Designing a nanobody against a DUF2218 domain-containing protein

The target, a DUF2218 domain-containing protein from Actinomycetes (possibly one domain of it): MLRTQARVPTPSANRYAKQLCSHFSHRVKAEWSPPTGFIEFPRGGTCHLRADTDGLLLIAEATVPELLDRIRVTVGGHLERFARRDGLEVTWE

The starting nanobody, numbered sequentially rather than by an antibody scheme: QVQLVESGGGLVQAGDSLRLSCAASGRTFSVYEMGWFRQAPGKERERVASIDLLYDSTDYADSVKGRFTISRDNAKRTLYLQMNTLKPEDTAVYYCAAEGLRGRWYWGQGTQVTVSS

This is the structural model for those sequences.
Amino acid sequence: MLRTQARVPTPSANRYAKQLCSHFSHRVKAEWSPPTGFIEFPRGGTCHLRADTDGLLLIAEATVPELLDRIRVTVGGHLERFARRDGLEVTWE
Amino acid sequence: QVQLVESGGGLVQAGDSLRLSCAASGRTFSVYEMGWFRQAPGKERERVASIDLLYDSTDYADSVKGRFTISRDNAKRTLYLQMNTLKPEDTAVYYCAAEGLRGRWYWGQGTQVTVSS
């Protein structure tokens, strides 16, 4: 299982985590039960979310590198789109 | 960098069908969503259809729902727009577009679609 994570500093971690899970729940299984949540993607990929007062932690996991790359770009891209006014950027380790 | 090249535009009559293609090249892993936009003379560019690149979720403008279908072939890095039951109001330059990280957008040069009555 391959993994990467991103720590996203923001005072609005809970709001963005809820928005991310809500967005994806229209197509895949996704739940936000603060302070944690998850998104289950096809082919066994996942993204776990944890919100705290300092920010949002995103943990992406997948069985193959191209799936992991697609997940991090998709989750990161949507979060950046939601938070465009805040100038939020998602950097994966 | 991502380069997008559209093809398949032309002059057709109302009721006809037309299929647009968009060949994508470069760092295509850096984008997460692709779509088709159009711009008619004197109007602002508008989204026609979009597709998520992870699980192929699609979205359409109300004006084209039921008539247009977006799809892609991942192996060929090609995006398609099948346009059925074309109307004169569909006349526009159609652009292939992709959105990546950091709010970066990539655009093709456009292909003209003209629908005569």

All structures and binding outcomes here are computed predictions, not measurements.

1. Variant Y55→W has a much lower predicted affinity than the starting design, our first incumbent. In CDR2, Y55 rests against the target's F24, R27, F41 and P42. Tryptophan is also aromatic, but its larger double ring may not fit among them. The variant cannot be placed reliably on the target, so this remains an inference.

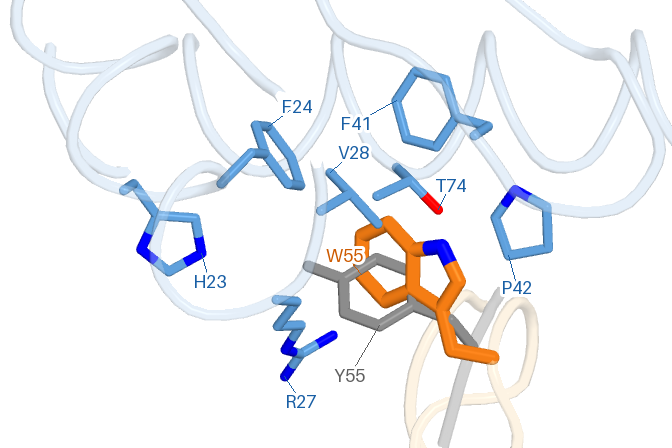
Y55→W near target F24, R27, F41 and P42, with the old side chain gray, the new one orange and target residues blue. Here and below, any dashes link polar atoms that lie close in one sampled model; the description keeps to bonds found in a majority of the models.

2. The binder receives two replacements, Y32→L/R102→D, and the predicted outcome is a steep decline in binding. Y32 in CDR1 lies along the target's helical V73, T74, G77, H78 and R81, hydrogen-bonding to R81. R102 in CDR3 forms salt bridges with target E80 and E89. Leucine cannot make that hydrogen bond, and aspartate would face like charges. No dependable complex emerges, and either replacement could be responsible.

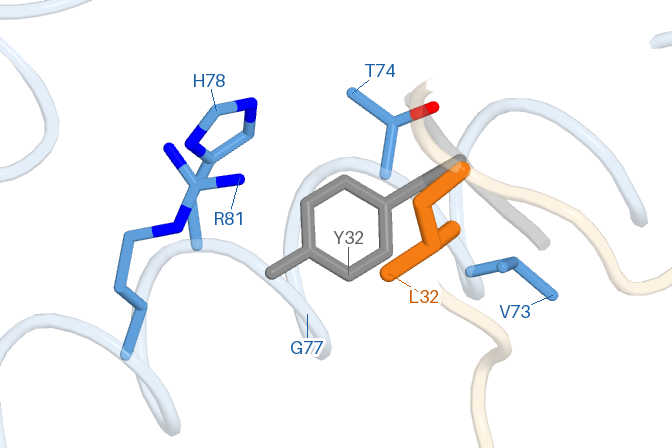
Y32→L, overlaid on the earlier design's pose, with target V73, T74, G77, H78 and R81.

3. Introduced into this binder, E99→K is a predicted setback for binding. E99 in CDR3 makes salt bridges with the target's R81 and R84. The new binding geometry is uncertain, but lysine would presumably turn that attraction into repulsion.

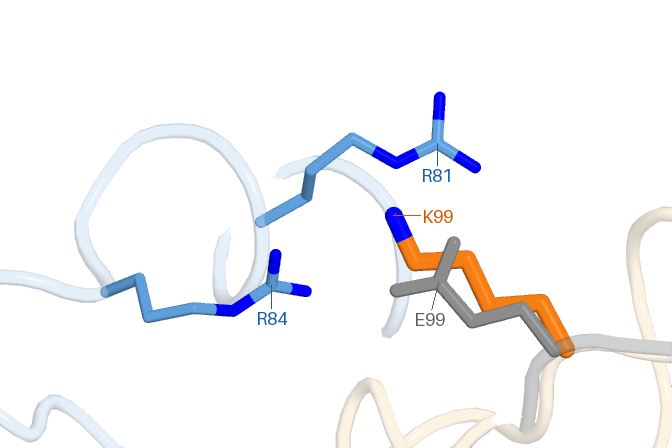
E99→K, overlaid on the earlier design's pose, with target R81 and R84.

4. The S57→P/G103→D form is expected to grip the target less tightly. S57 in CDR2 touches and hydrogen-bonds to target R27, while G103 in CDR3 only grazes target E80 and R84. Proline removes a hydroxyl and constrains the backbone, and aspartate could bring a like charge near E80. Without a trustworthy pose, neither explanation can be singled out.

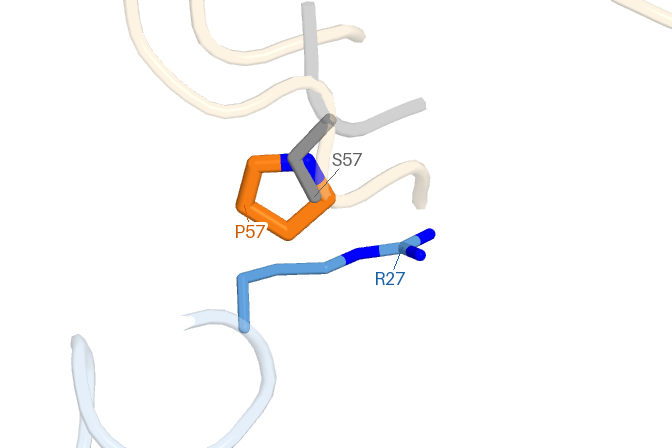
S57→P beside target R27.

5. Variant R102→I shows a large loss in predicted affinity, and its placement is unresolved. Besides its two salt bridges, R102 hydrogen-bonds to target T91 and the backbone of V90, and through its own backbone to E80. Isoleucine offers neither charge nor side-chain hydrogen bonds. This lone replacement suggests that the acidic patch needs a long, positive partner.

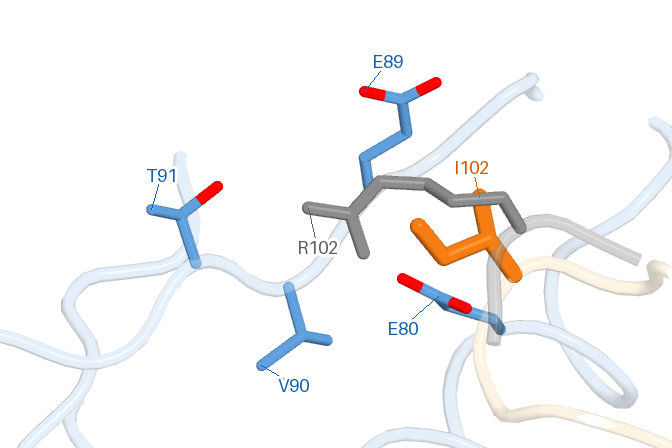
R102→I, overlaid on the earlier design's pose, with target E80, E89, V90 and T91.

6. With V31→L, the binder is predicted to bind far more loosely. V31 in CDR1 hydrogen-bonds to target R70 through its backbone, which leucine could also do, so the contacts do not explain the result. The longer side chain may disturb the loop, but there is no reliable model to check.

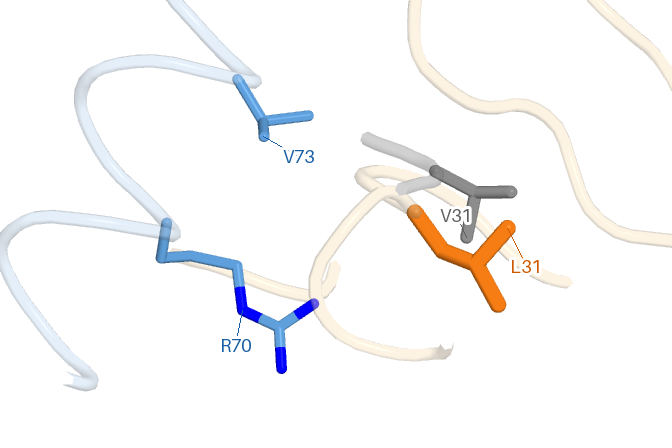
V31→L with target R70 and V73.

7. For variant S30→D, modelled affinity is much lower than the incumbent's, and no convincing pose is found. S30 in CDR1 merely brushes target V73. Aspartate adds a negative charge, but so marginal a contact gives no clear reason for the drop.

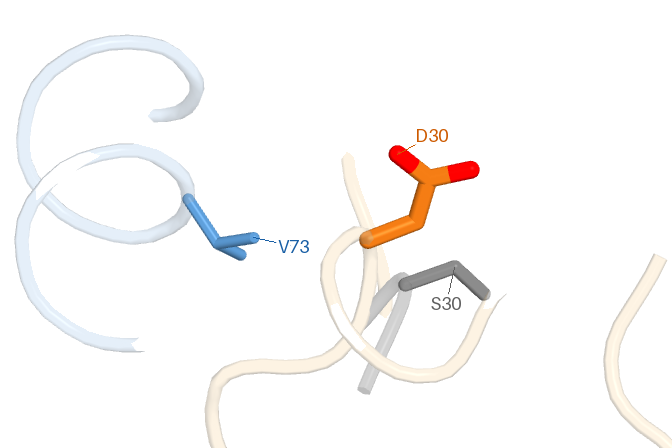
S30→D near target V73.

8. The paired change L54→R/Y55→F brings a sharp decline in predicted binding. L54 in CDR2 nestles among the target's F41, R70, I71 and T74. Arginine would push a charge into this largely nonpolar site, close to another arginine, while phenylalanine removes only the hydroxyl of Y55. The first looks more disruptive, but the pair is tested together and its pose is uncertain.

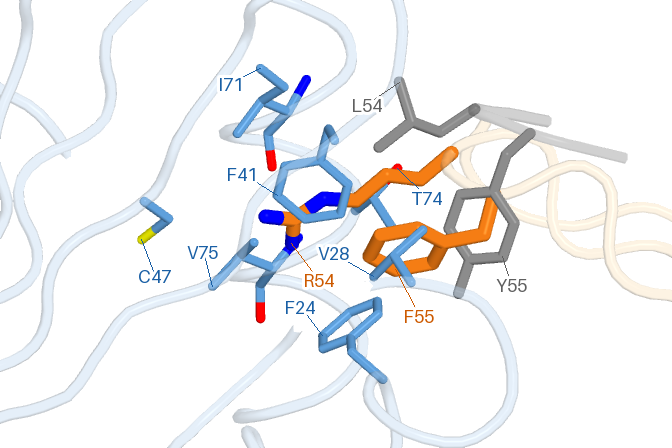
L54→R/Y55→F, overlaid on the earlier design's pose, with target F24, V28, F41, I71 and T74.

9. S57→R/E99→S is a major setback for computed binding, with no settled arrangement of the complex. Arginine would put a positive charge beside target R27, where S57 makes a hydrogen bond. Serine at 99 gives up the salt bridges to target R81 and R84. Both changes plausibly suit these basic residues poorly.

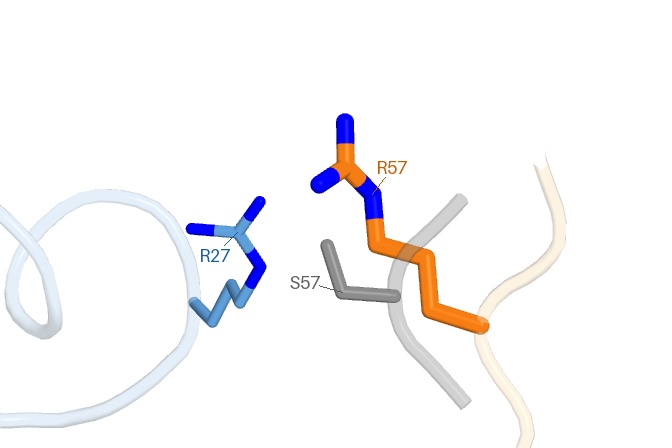
S57→R beside target R27.

10. The L101→S form is predicted to grip the target more tightly. L101 in CDR3 presses against target V73 and G76, whereas serine only skims V73 and E80. Less contact does not itself explain a gain; perhaps a small polar residue lets the loop settle more comfortably against the helix. This variant becomes the incumbent.

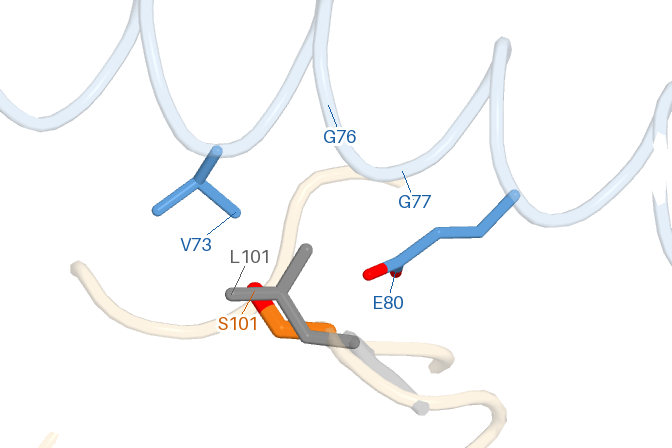
L101→S with target V73, G76, G77 and E80.

11. Variant Y32→L/L53→A suffers a large loss in predicted affinity and cannot be positioned with confidence. In the new incumbent, Y32 hydrogen-bonds to the backbone of target G77 as well as to R81, and L53 in CDR2 leans on target R70. Leucine forfeits the ring and its hydroxyl, while alanine shortens the reach toward R70. Both variants containing Y32→L fare badly, though neither isolates it.

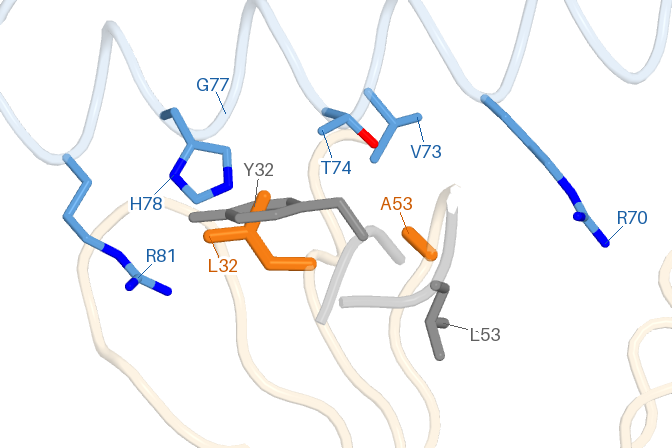
Y32→L/L53→A with target R70, V73, T74, G77, H78 and R81.

12. Given Y32→G alone, the binder is expected to hold the target far more loosely. Glycine removes the entire side chain that spans the target helix from V73 to R81, and it makes the loop more flexible. The resulting pose is doubtful, but this variant does isolate position 32 and suggests that the tyrosine is an anchor.

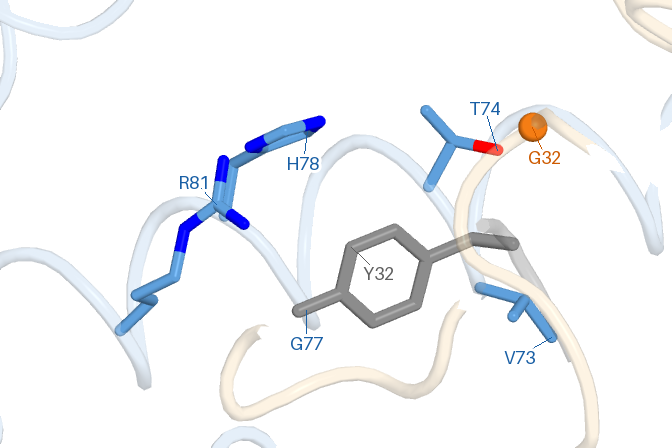
Y32→G with target V73, T74, G77, H78 and R81.

13. Variant L54→V has a far lower computed affinity than the incumbent, with no well-defined binding mode. Valine is still hydrophobic, but it is shorter and branches nearer the backbone. It probably cannot fill the space that leucine occupies among target F41, R70, I71 and T74, so shape seems to matter as well as polarity.

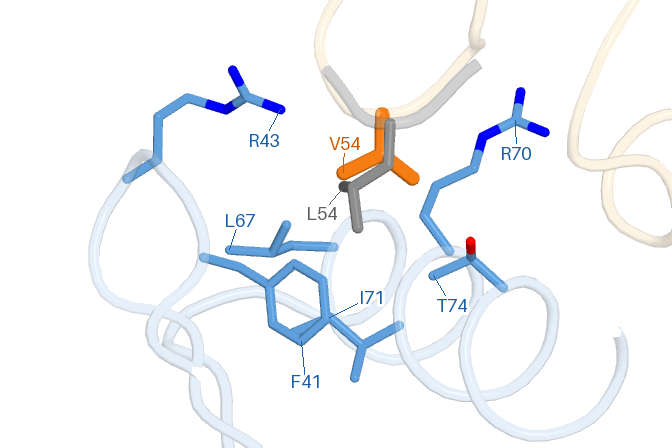
L54→V with target F41, R70, I71 and T74.

14. The next replacement is D52→E, and the predicted outcome is a large improvement in binding. D52 in CDR2 hardly reaches target T74 and H78, whereas glutamate hydrogen-bonds to both target H23 and H78. The charge is unchanged, so the likely benefit is reach: one extra methylene brings the carboxylate to the two histidines. The new incumbent carries L101→S/D52→E.

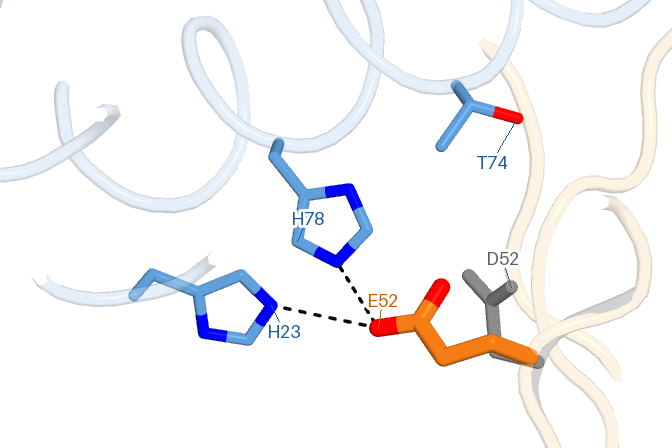
D52→E with target H23, T74 and H78.

15. Introduced together, Y55→V/G103→N improve predicted binding. Valine keeps contact with target R27 and F41, gives up F24 and P42, and picks up V28. Asparagine, where glycine made only a glancing contact, lies against target E80 and R84 and hydrogen-bonds to the backbone of E80. The binder's E99 loses its salt bridge to R84. The new contacts may outweigh the losses, but neither replacement can be credited alone. Both pass into the incumbent.

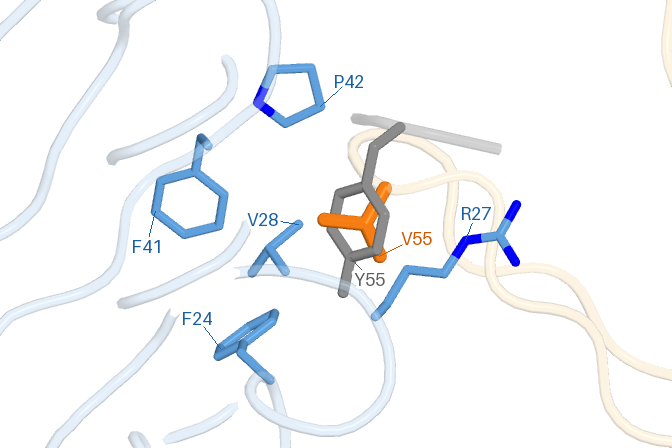
Y55→V with target F24, R27, V28, F41 and P42.

16. The S30→D form of this incumbent is expected to grip the target about as tightly. Aspartate, like serine, just brushes target V73. The same replacement was very costly in variant 7, so its predicted effect seems to depend on the rest of the binder; perhaps the revised interface is more tolerant. S30 is retained.

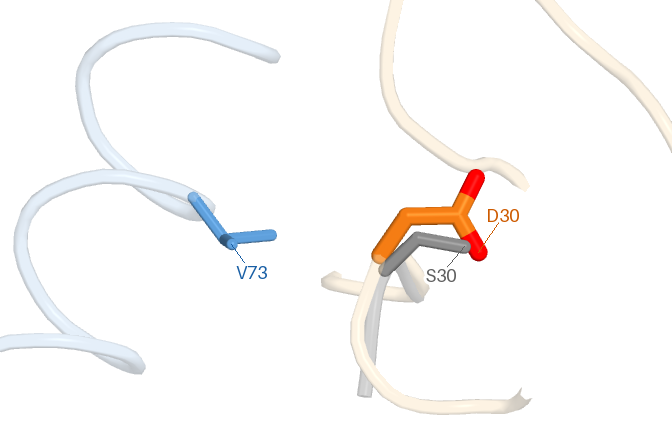
S30→D near target V73.

17. Variant Y32→P/E99→N gives a large loss in modelled affinity. Proline still touches target V73 and T74, but loses G77, H78 and R81, including both hydrogen bonds. Asparagine makes no lasting contact where E99 paired with R81. Elsewhere, the binder's N103 loses its hydrogen bond to E80 and its contact with R84, V55 trades target V28 for F24, and E52 gains packing against target H78. Weakening the hold on R81 from two sides is a plausible cause, and the incumbent stands.

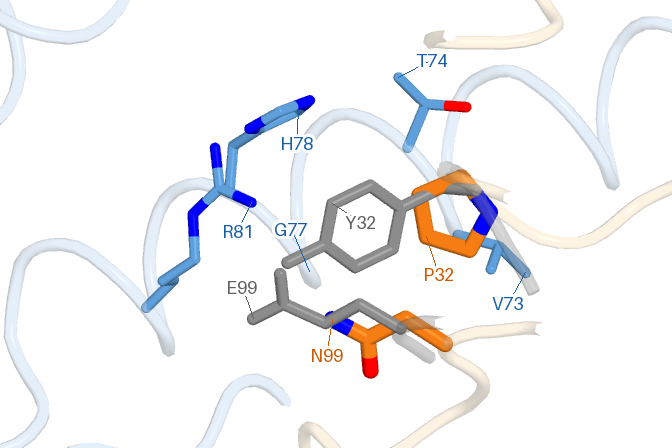
Y32→P/E99→N with target V73, T74, G77, H78 and R81.

The best design overall is variant 15, carrying D52→E/Y55→V/L101→S/G103→N. It is predicted to bind far better than the starting nanobody, through a confidently modelled interface.

Its sequence: QVQLVESGGGLVQAGDSLRLSCAASGRTFSVYEMGWFRQAPGKERERVASIELLVDSTDYADSVKGRFTISRDNAKRTLYLQMNTLKPEDTAVYYCAAEGSRNRWYWGQGTQVTVSS

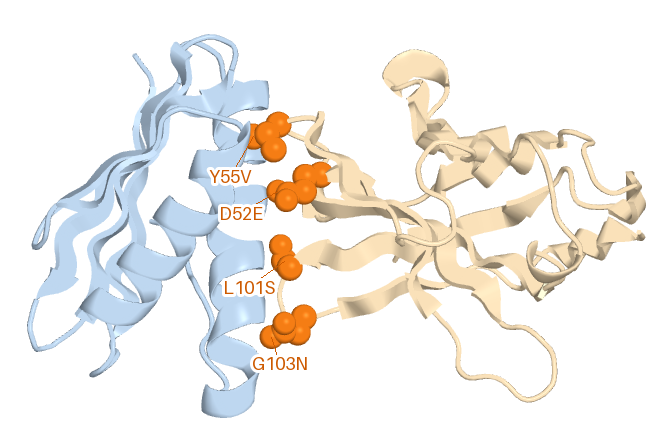
The final complex, with the target pale blue, the binder pale orange and side chains that differ from the start as orange spheres.

What does this target want from a binder? Along its helix from V73 to R81, the predictions favor tyrosine at binder position 32, supplying both a broad ring and hydrogen bonds. Acidic E33 and E99 pair with target R81, although E33 was never varied. Position 102 calls for arginine opposite target E80 and E89. In CDR2, the models favor leucine at 54 for the site around target F41 and I71, and glutamate at 52 to reach target H23 and H78.

Around these anchors, the predictions favor a small serine at 101, and valine at 55 together with asparagine at 103. They argue against shrinking Y32, shortening L54, lengthening V31, placing tryptophan at 55, reversing the charge at 99 or removing it at 102. Proline or arginine at 57 and arginine at 54 also look unfavorable, but were tried only alongside other replacements. Aspartate at 30 offers no predicted gain in either background.